Student: The target is the protein translation factor SUI1 homolog from Nitrososphaerota.

Target sequence: MIGGKIMDVCNKCGLPMDLCVCQELEKEDSRIIVRLEMRRFRKPTTIIEGLASKSTDVSEIAKKLKNTLACGGSGKGKLVILQGDHRDVLKAHLVNLGFSETSIEVQ

Starting minibinder: SLLYRLIDMVSATPYNELDEALRPIMEMAFGDPNGDEIMEDVFEYLREFGFDISRARREYRRRRRRRRANQ

This is the structural model for those sequences.
């Protein structure tokens, strides 16, 4: 069975997904993606993905980054969205919040 | 366009200064025949990024009533 919507087996360890521990082992190496989207009114918006797998409150991270960058932002599901293009400074701020620099990819 | 200009202004304003910055923005909207629609778009944009627009919306309606009564 292919497609991931029926009983899945983990591609990495071969166990059923409910027995798989790969996700727990990958938490320290989970990738955080910082990327840009152009949104309503042609305004750039910075998107941060991958924070939820770090056992963090996405809304709390959004609050801290908003205060540091003095911009609008919110947690939406698993994402942090921020007004403006902050790609050139966000790696440093995320490191200051305790995330590993090697886990952060800025696109 | 006034909408894009006001969006630029709120986007450039530090989050903790938005309440004060909205005062002149509302005055600019009062001078435009489509100002009510423009301000609603501005409020919805801000809400997307976590600004609590309930108080700002009430203040806009209060100022609009006062301004129209003085005309």
């Amino acid at each position: 069975m292919i497609g991931g919507k029926i009983m899945d087996v983990c591609n990495k360890c071969g166990l059923p997904m409910d027995l798989c521990v790969c996700q727990e082992l990958e938490k320290e190496d989970s990738r955080i993606i910082v990327r840009l989207e152009m949104r309503r009114f042609r305004k750039p918006t910075t998107i941060i993905e991958g924070l939820a797998s770090k056992s963090t409150d996405v809304s709390e991270i959004a609050k801290k980054l908003k205060n540091t960058l003095a911009c609008g932002g919110s947690g939406k599901g698993k994402l942090v969205i921020l007004q403006g293009d902050h790609r050139d400074v966000l790696k440093a701020h995320l490191v200051n919040l305790g995330f590993s620099e090697t886990s952060i990819e800025v696109q | 366009s006034l909408l894009y200009r006001l969006i630029d202004m709120v986007s450039a304003t530090p989050y903790n200064e938005l309440d004060e910055a909205l005062r002149p923005i509302m005055e600019m909207a009062f001078g435009d025949p489509n100002g009510d629609e423009i301000m609603e778009d501005v409020f919805e944009y801000l809400r997307e990024f976590g600004f609590d627009i309930s108080r700002a919306r009430r203040e806009y309606r209060r100022r609009r009533r006062r301004r129209r009564a003085n005309q």

Tutor: The structures and binding outcomes here are all computed predictions, not measurements.

Student: With P14L and F49Y, how does the binder compare with the starting design?

Tutor: It is predicted to bind worse, with no reliable pose. In the starting design, P14 only grazes target A70, while F49 nestles against target T45, G72, G73, I81, L82 and Q83. An added hydroxyl may suit that snug site poorly, though losing the proline could also matter.

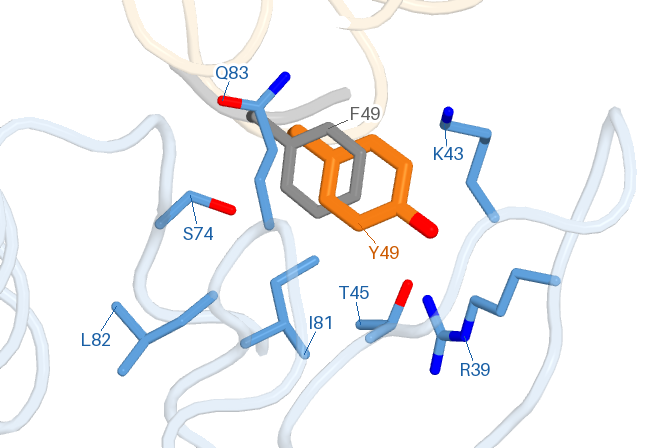
F49Y, overlaid on the earlier pose near target T45, I81 and Q83, with the old side chain gray, the new orange and target residues blue. These views use one predicted model apiece and draw its polar contacts as dashes; a bond that most other predictions lack is treated as absent in the text.

Student: Is binding worse or better with Y4F, D8Y and T13L?

Tutor: Worse, by prediction, and the placement is uncertain. In the binder's first helix, Y4 lies against target F41 and R42, and D8 forms a salt bridge with target K43. Loop residue T13 just brushes target A70. Losing D8's charge is a plausible cause, but it isn't isolated.

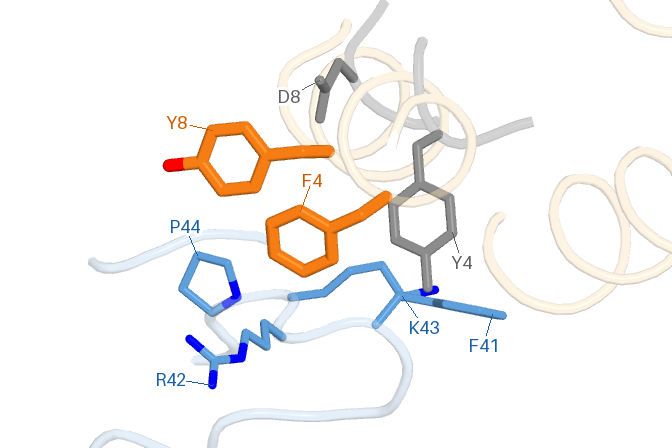
D8Y and Y4F near target F41, R42 and K43.

Student: What do L3Y, D41S and F49I do to binding?

Tutor: Predicted binding weakens, with no dependable pose. Binder L3 rests on target F41, and binder D41 skims target R40 and F41. Branched isoleucine may not fill the space of F49's flat ring, although any of these changes could contribute. The starting design remains the incumbent.

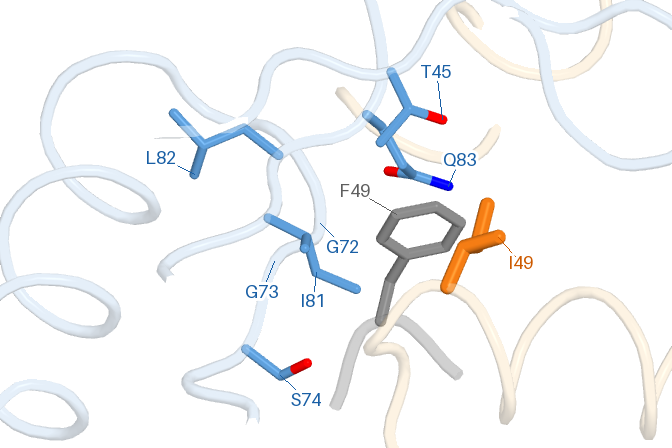
F49I, overlaid on the earlier pose near target T45, G73 and I81.

Student: How does a candidate with Y15A, G50D and F51Y compare?

Tutor: It is predicted to bind better and becomes the incumbent. In the loop after the binder's third helix, G50 hardly engages the target, whereas D50 forms a salt bridge with target K66 and touches S74. F51 has no lasting contact, but Y51 lies against target G72 and Q83, hydrogen bonding to the former's backbone and to the latter.

A15 gives up Y15's contacts with target K66, A70 and G72, perhaps leaving room for D50. Elsewhere, binder S11 gains a hydrogen bond to target Q83 and binder D41 a salt bridge with target R40, while L3's packing loosens. The new polar pairings probably help, but the credit can't be divided.

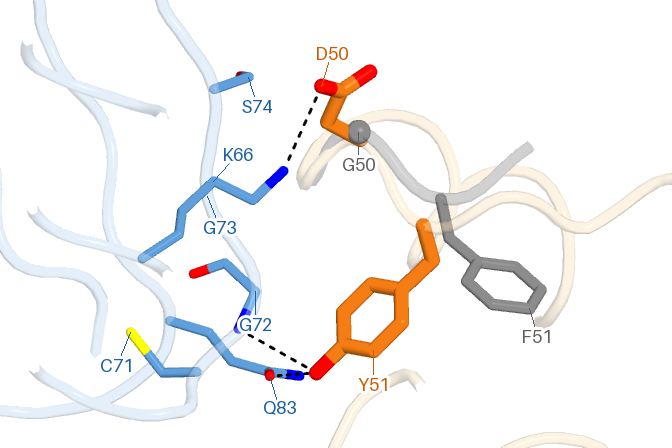
G50D and F51Y near target K66, G72, S74 and Q83.

Student: Is binding worse or better with L3H and Y45E?

Tutor: Far worse in the model, which finds no convincing pose. Binder L3 is now only marginally in contact, but Y45, in the third helix, lies against target R40, F41 and K43. Glutamate might seem suited to those positive neighbors, yet probably cannot replace the ring's broad packing surface. L3H may contribute too.

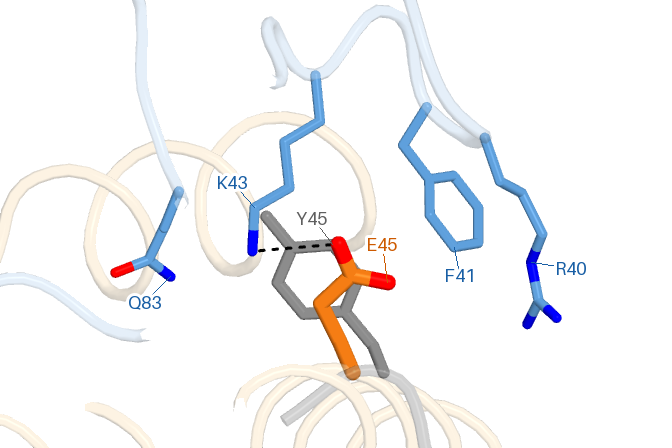
Y45E near target R40, F41 and K43.

Student: What consequence does D41N have?

Tutor: Predicted binding becomes much weaker, and the pose is unreliable. Binder D41 pairs with target R40 and touches target F41. Asparagine keeps the size but removes the charge, so the salt bridge may matter in this particular design.

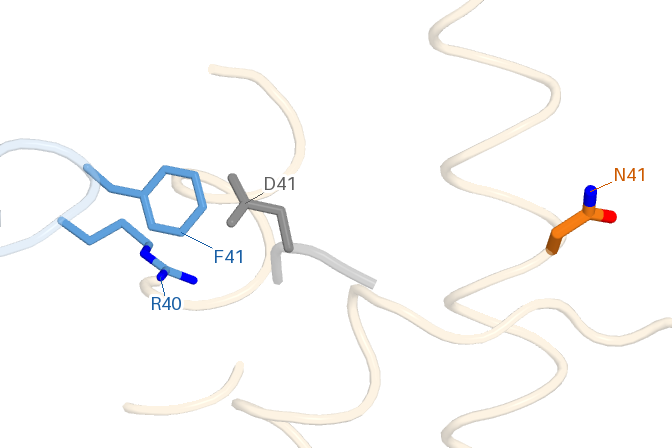
D41N, overlaid on the earlier pose beside target R40 and F41.

Student: Following Y45Q, D50Q and Y51T, how does the binder compare with the incumbent?

Tutor: It is expected to bind far worse, with no trustworthy placement. The changes remove the ring against target F41 and K43, the charge facing target K66, and the ring reaching target G72 and Q83. Their separate costs are unknown.

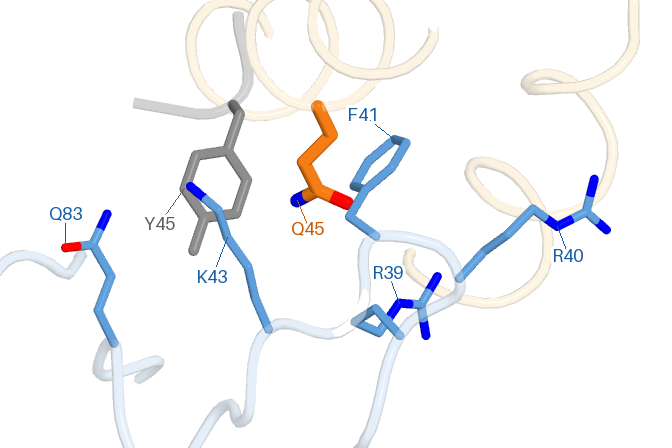
Y45Q near target R40, F41 and K43.

Student: Is binding worse or better with F30V, D41N and R63L?

Tutor: Better, the prediction says, so all three carry forward. Binder positions 30 and 63, in the second and fourth helices, make no sustained target contact before or after. N41 hydrogen bonds to target R40 in place of the salt bridge. Binder L3 regains target F41, A15 makes a backbone hydrogen bond with target A70, and S11 trades its bond to target Q83 for packing on K43.

Since D41N alone fares badly, its effect evidently depends on context, and the salt bridge is dispensable here. The other changes may alter how the helices settle.

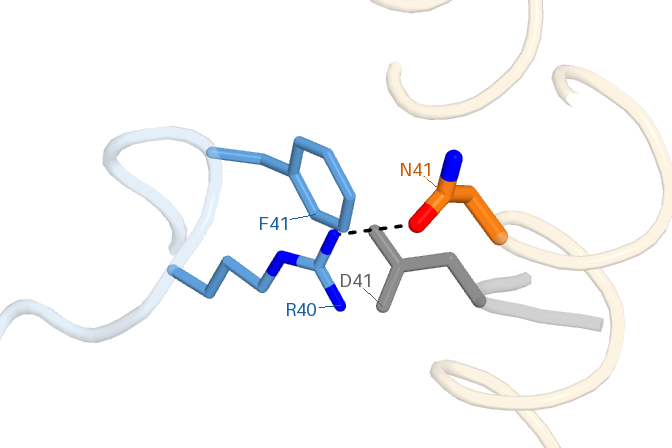
D41N beside target R40 and F41.

Student: What effect do E17R and L18I have?

Tutor: Modelled binding becomes stronger, making this the incumbent. These residues sit where a loop enters the binder's second helix, and neither their old nor their new side chains steadily touch the target. The contacts don't explain the gain.

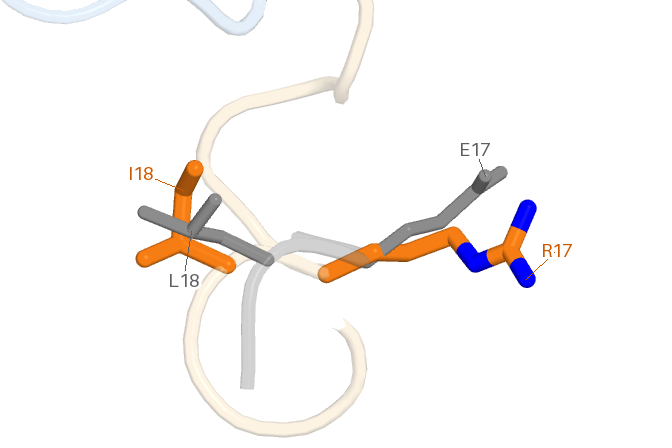
E17R and L18I, with no target residue near enough to draw.

Student: How does the binder compare after E44R and Y45F?

Tutor: It is predicted to bind far worse. Binder E44 only brushes target R40, but R44 brings a like charge close to it. Binder F45 still lies against target F41 and K43, as the tyrosine does. A15 loses its packing on target A70, and E48 its hydrogen bond to the backbone of target S74. Repulsion is a likely cause, though the missing hydroxyl could matter too.

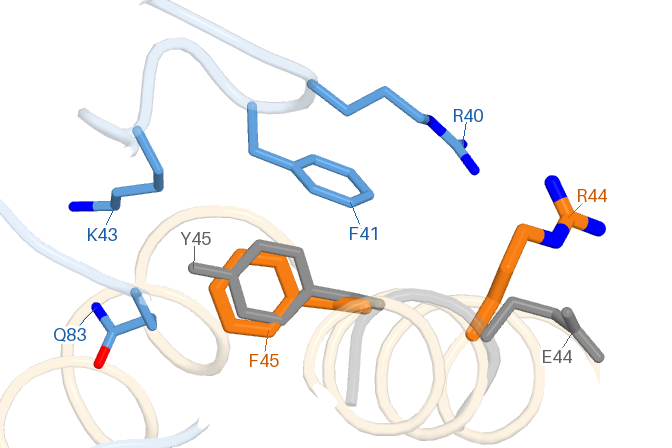
Y45F and E44R near target R40, F41 and K43.

Student: Is binding worse or better with E48N and D50Y?

Tutor: Far worse, as computed, and no pose is convincing. Binder E48 forms a salt bridge with target R39, as D50 does with target K66. Neither replacement is charged, which probably suits this positive surface poorly, and tyrosine adds bulk besides.

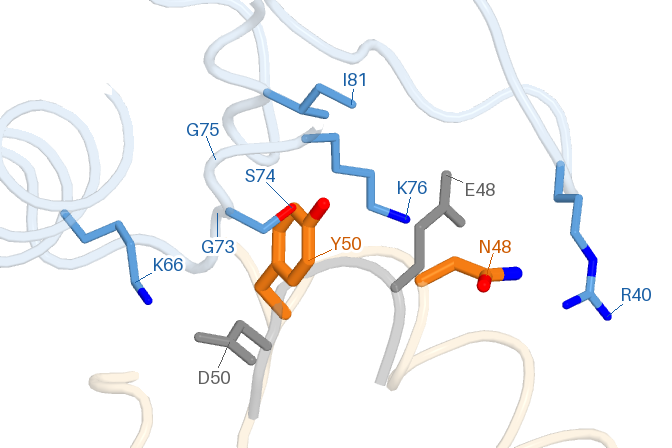
D50Y and E48N, overlaid on the earlier pose near target K66, S74 and K76.

Student: What follows from F49N, D50Y and Y51Q?

Tutor: Predicted binding becomes much weaker, with the placement unresolved. Small, polar asparagine is unlikely to match F49's packing around target T45 and I81. The charge facing target K66 and the ring against target G72 also go, so no single change can be blamed.

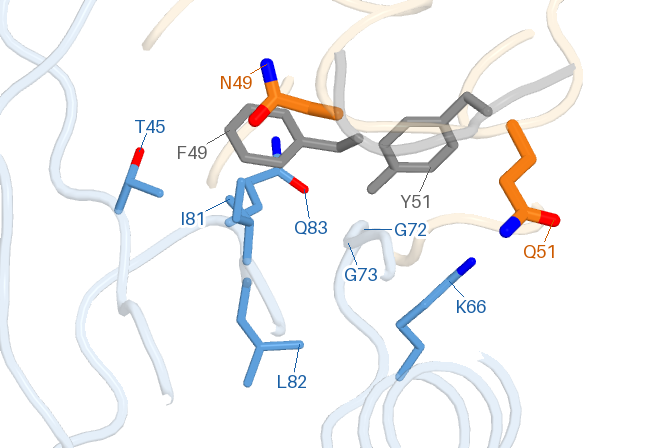
F49N and Y51Q, overlaid on the earlier pose near target T45, G72, I81 and Q83.

Student: How does a candidate with N41D, D50G and Y51F compare?

Tutor: It is predicted to bind far worse and lacks a reliable pose. All three restore starting residues. Aspartate at 41 could still pair with target R40, but G50 cannot bridge to target K66, and F51 has no hydroxyl for hydrogen bonding. That suggests the loop matters, without showing which residue matters most.

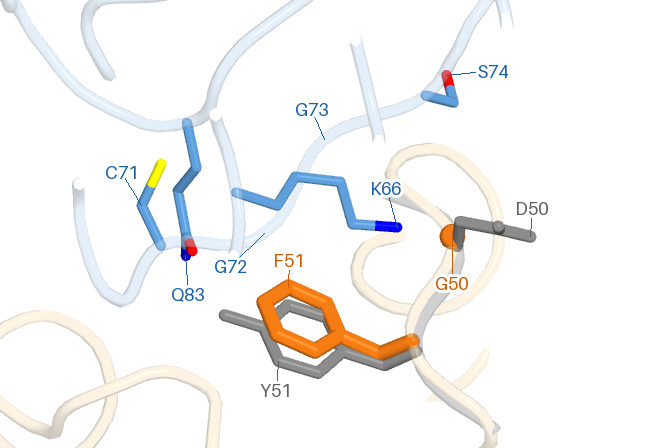
Y51F and D50G, overlaid on the earlier pose near target K66, G72 and Q83.

Student: Is binding worse or better with Y45L?

Tutor: Far worse, by prediction, with no dependable pose. This lone change isolates binder Y45, which lies against target F41 and K43. Leucine is hydrophobic too, so the site seems to need more: probably the tyrosine's flat ring, and perhaps its hydroxyl.

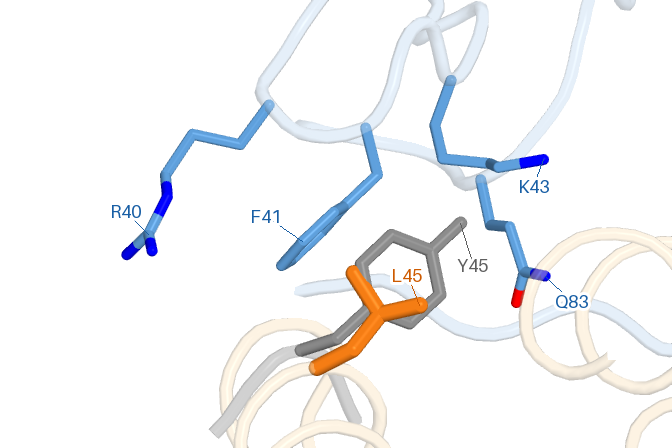
Y45L near target R40, F41 and K43.

Student: What consequence do D32E and Y51F have?

Tutor: Essentially none is predicted, so the incumbent stays. Binder loop position 32 has no lasting target contact either way. F51 keeps the packing on target G72 but loses the hydrogen bonds and the contact with Q83. Meanwhile, binder Y45 gains a hydrogen bond to target Q83, and binder N41 touches target F41, possibly compensating. The hydroxyl at 51 therefore looks optional, which points toward D50G or N41D as the trouble in the earlier reversion.

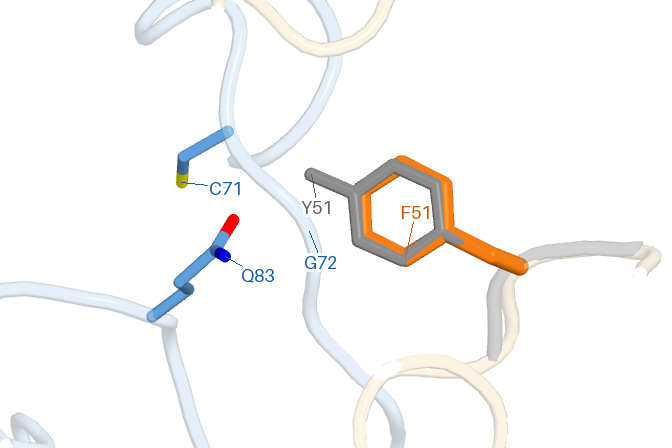
Y51F near target C71, G72 and Q83.

Student: Following I25A, how does the binder compare with the incumbent?

Tutor: It is predicted to bind better and takes over. Position 25, in the binder's second helix, has no steady target contact as either residue, and A15 loses its packing on target A70. The contacts don't account for the improvement; a shift in the binder's internal packing is one possibility.

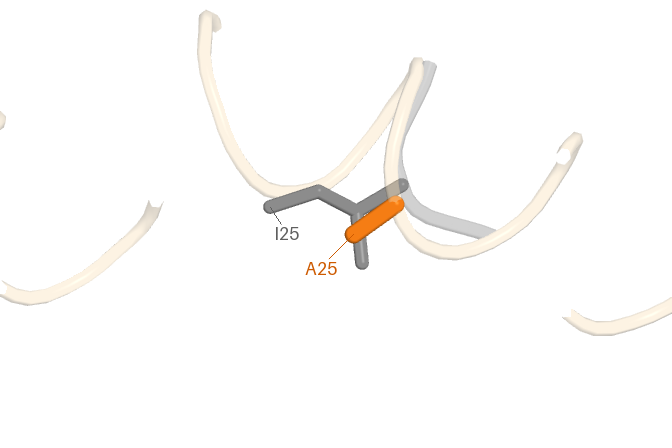
I25A, with no target residue near enough to draw.

Student: Which design is best overall?

Tutor: That candidate, which carries Y15A, E17R, L18I, I25A, F30V, D41N, G50D, F51Y and R63L. It is predicted to bind far better than the start, with a confidently modelled interface.

Final sequence: SLLYRLIDMVSATPANRIDEALRPAMEMAVGDPNGDEIMENVFEYLREFDYDISRARREYRRLRRRRRANQ

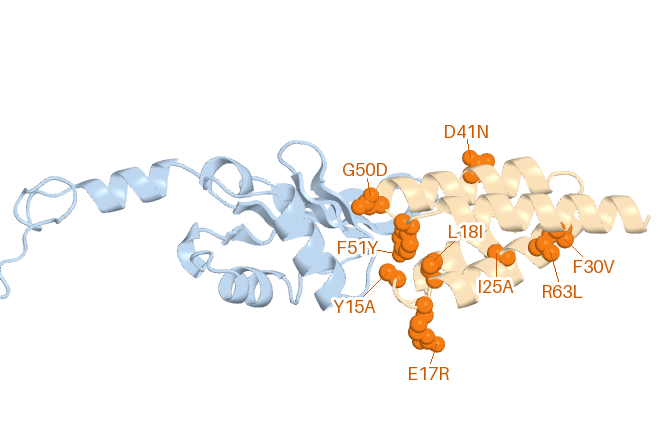
The final complex, with the target pale blue, the binder pale orange and side chains that differ from the start as orange spheres.

Student: What does this target want from a binder?

Tutor: The predictions favor aromatic packing flanked by acidic side chains. Binder Y45 covers target F41 and K43, and F49 fills the site around target T45, G73 and I81 while bonding to G73's backbone. Position 51 offers a ring to target G72, with either tyrosine or phenylalanine tolerated. Binder D8, E48 and D50 pair with target K43, R39 and K66, respectively. Binder L3, Y4 and I7 add hydrophobic packing around target F41, and A15 holds the backbone of target A70.

The predictions discourage losing the tyrosine at 45 and, less certainly because those changes come in groups, replacing F49, neutralizing those acids or placing a positive charge near target R40. Binder position 41 depends on context, and changes away from the interface can improve predicted binding for reasons the contacts don't reveal.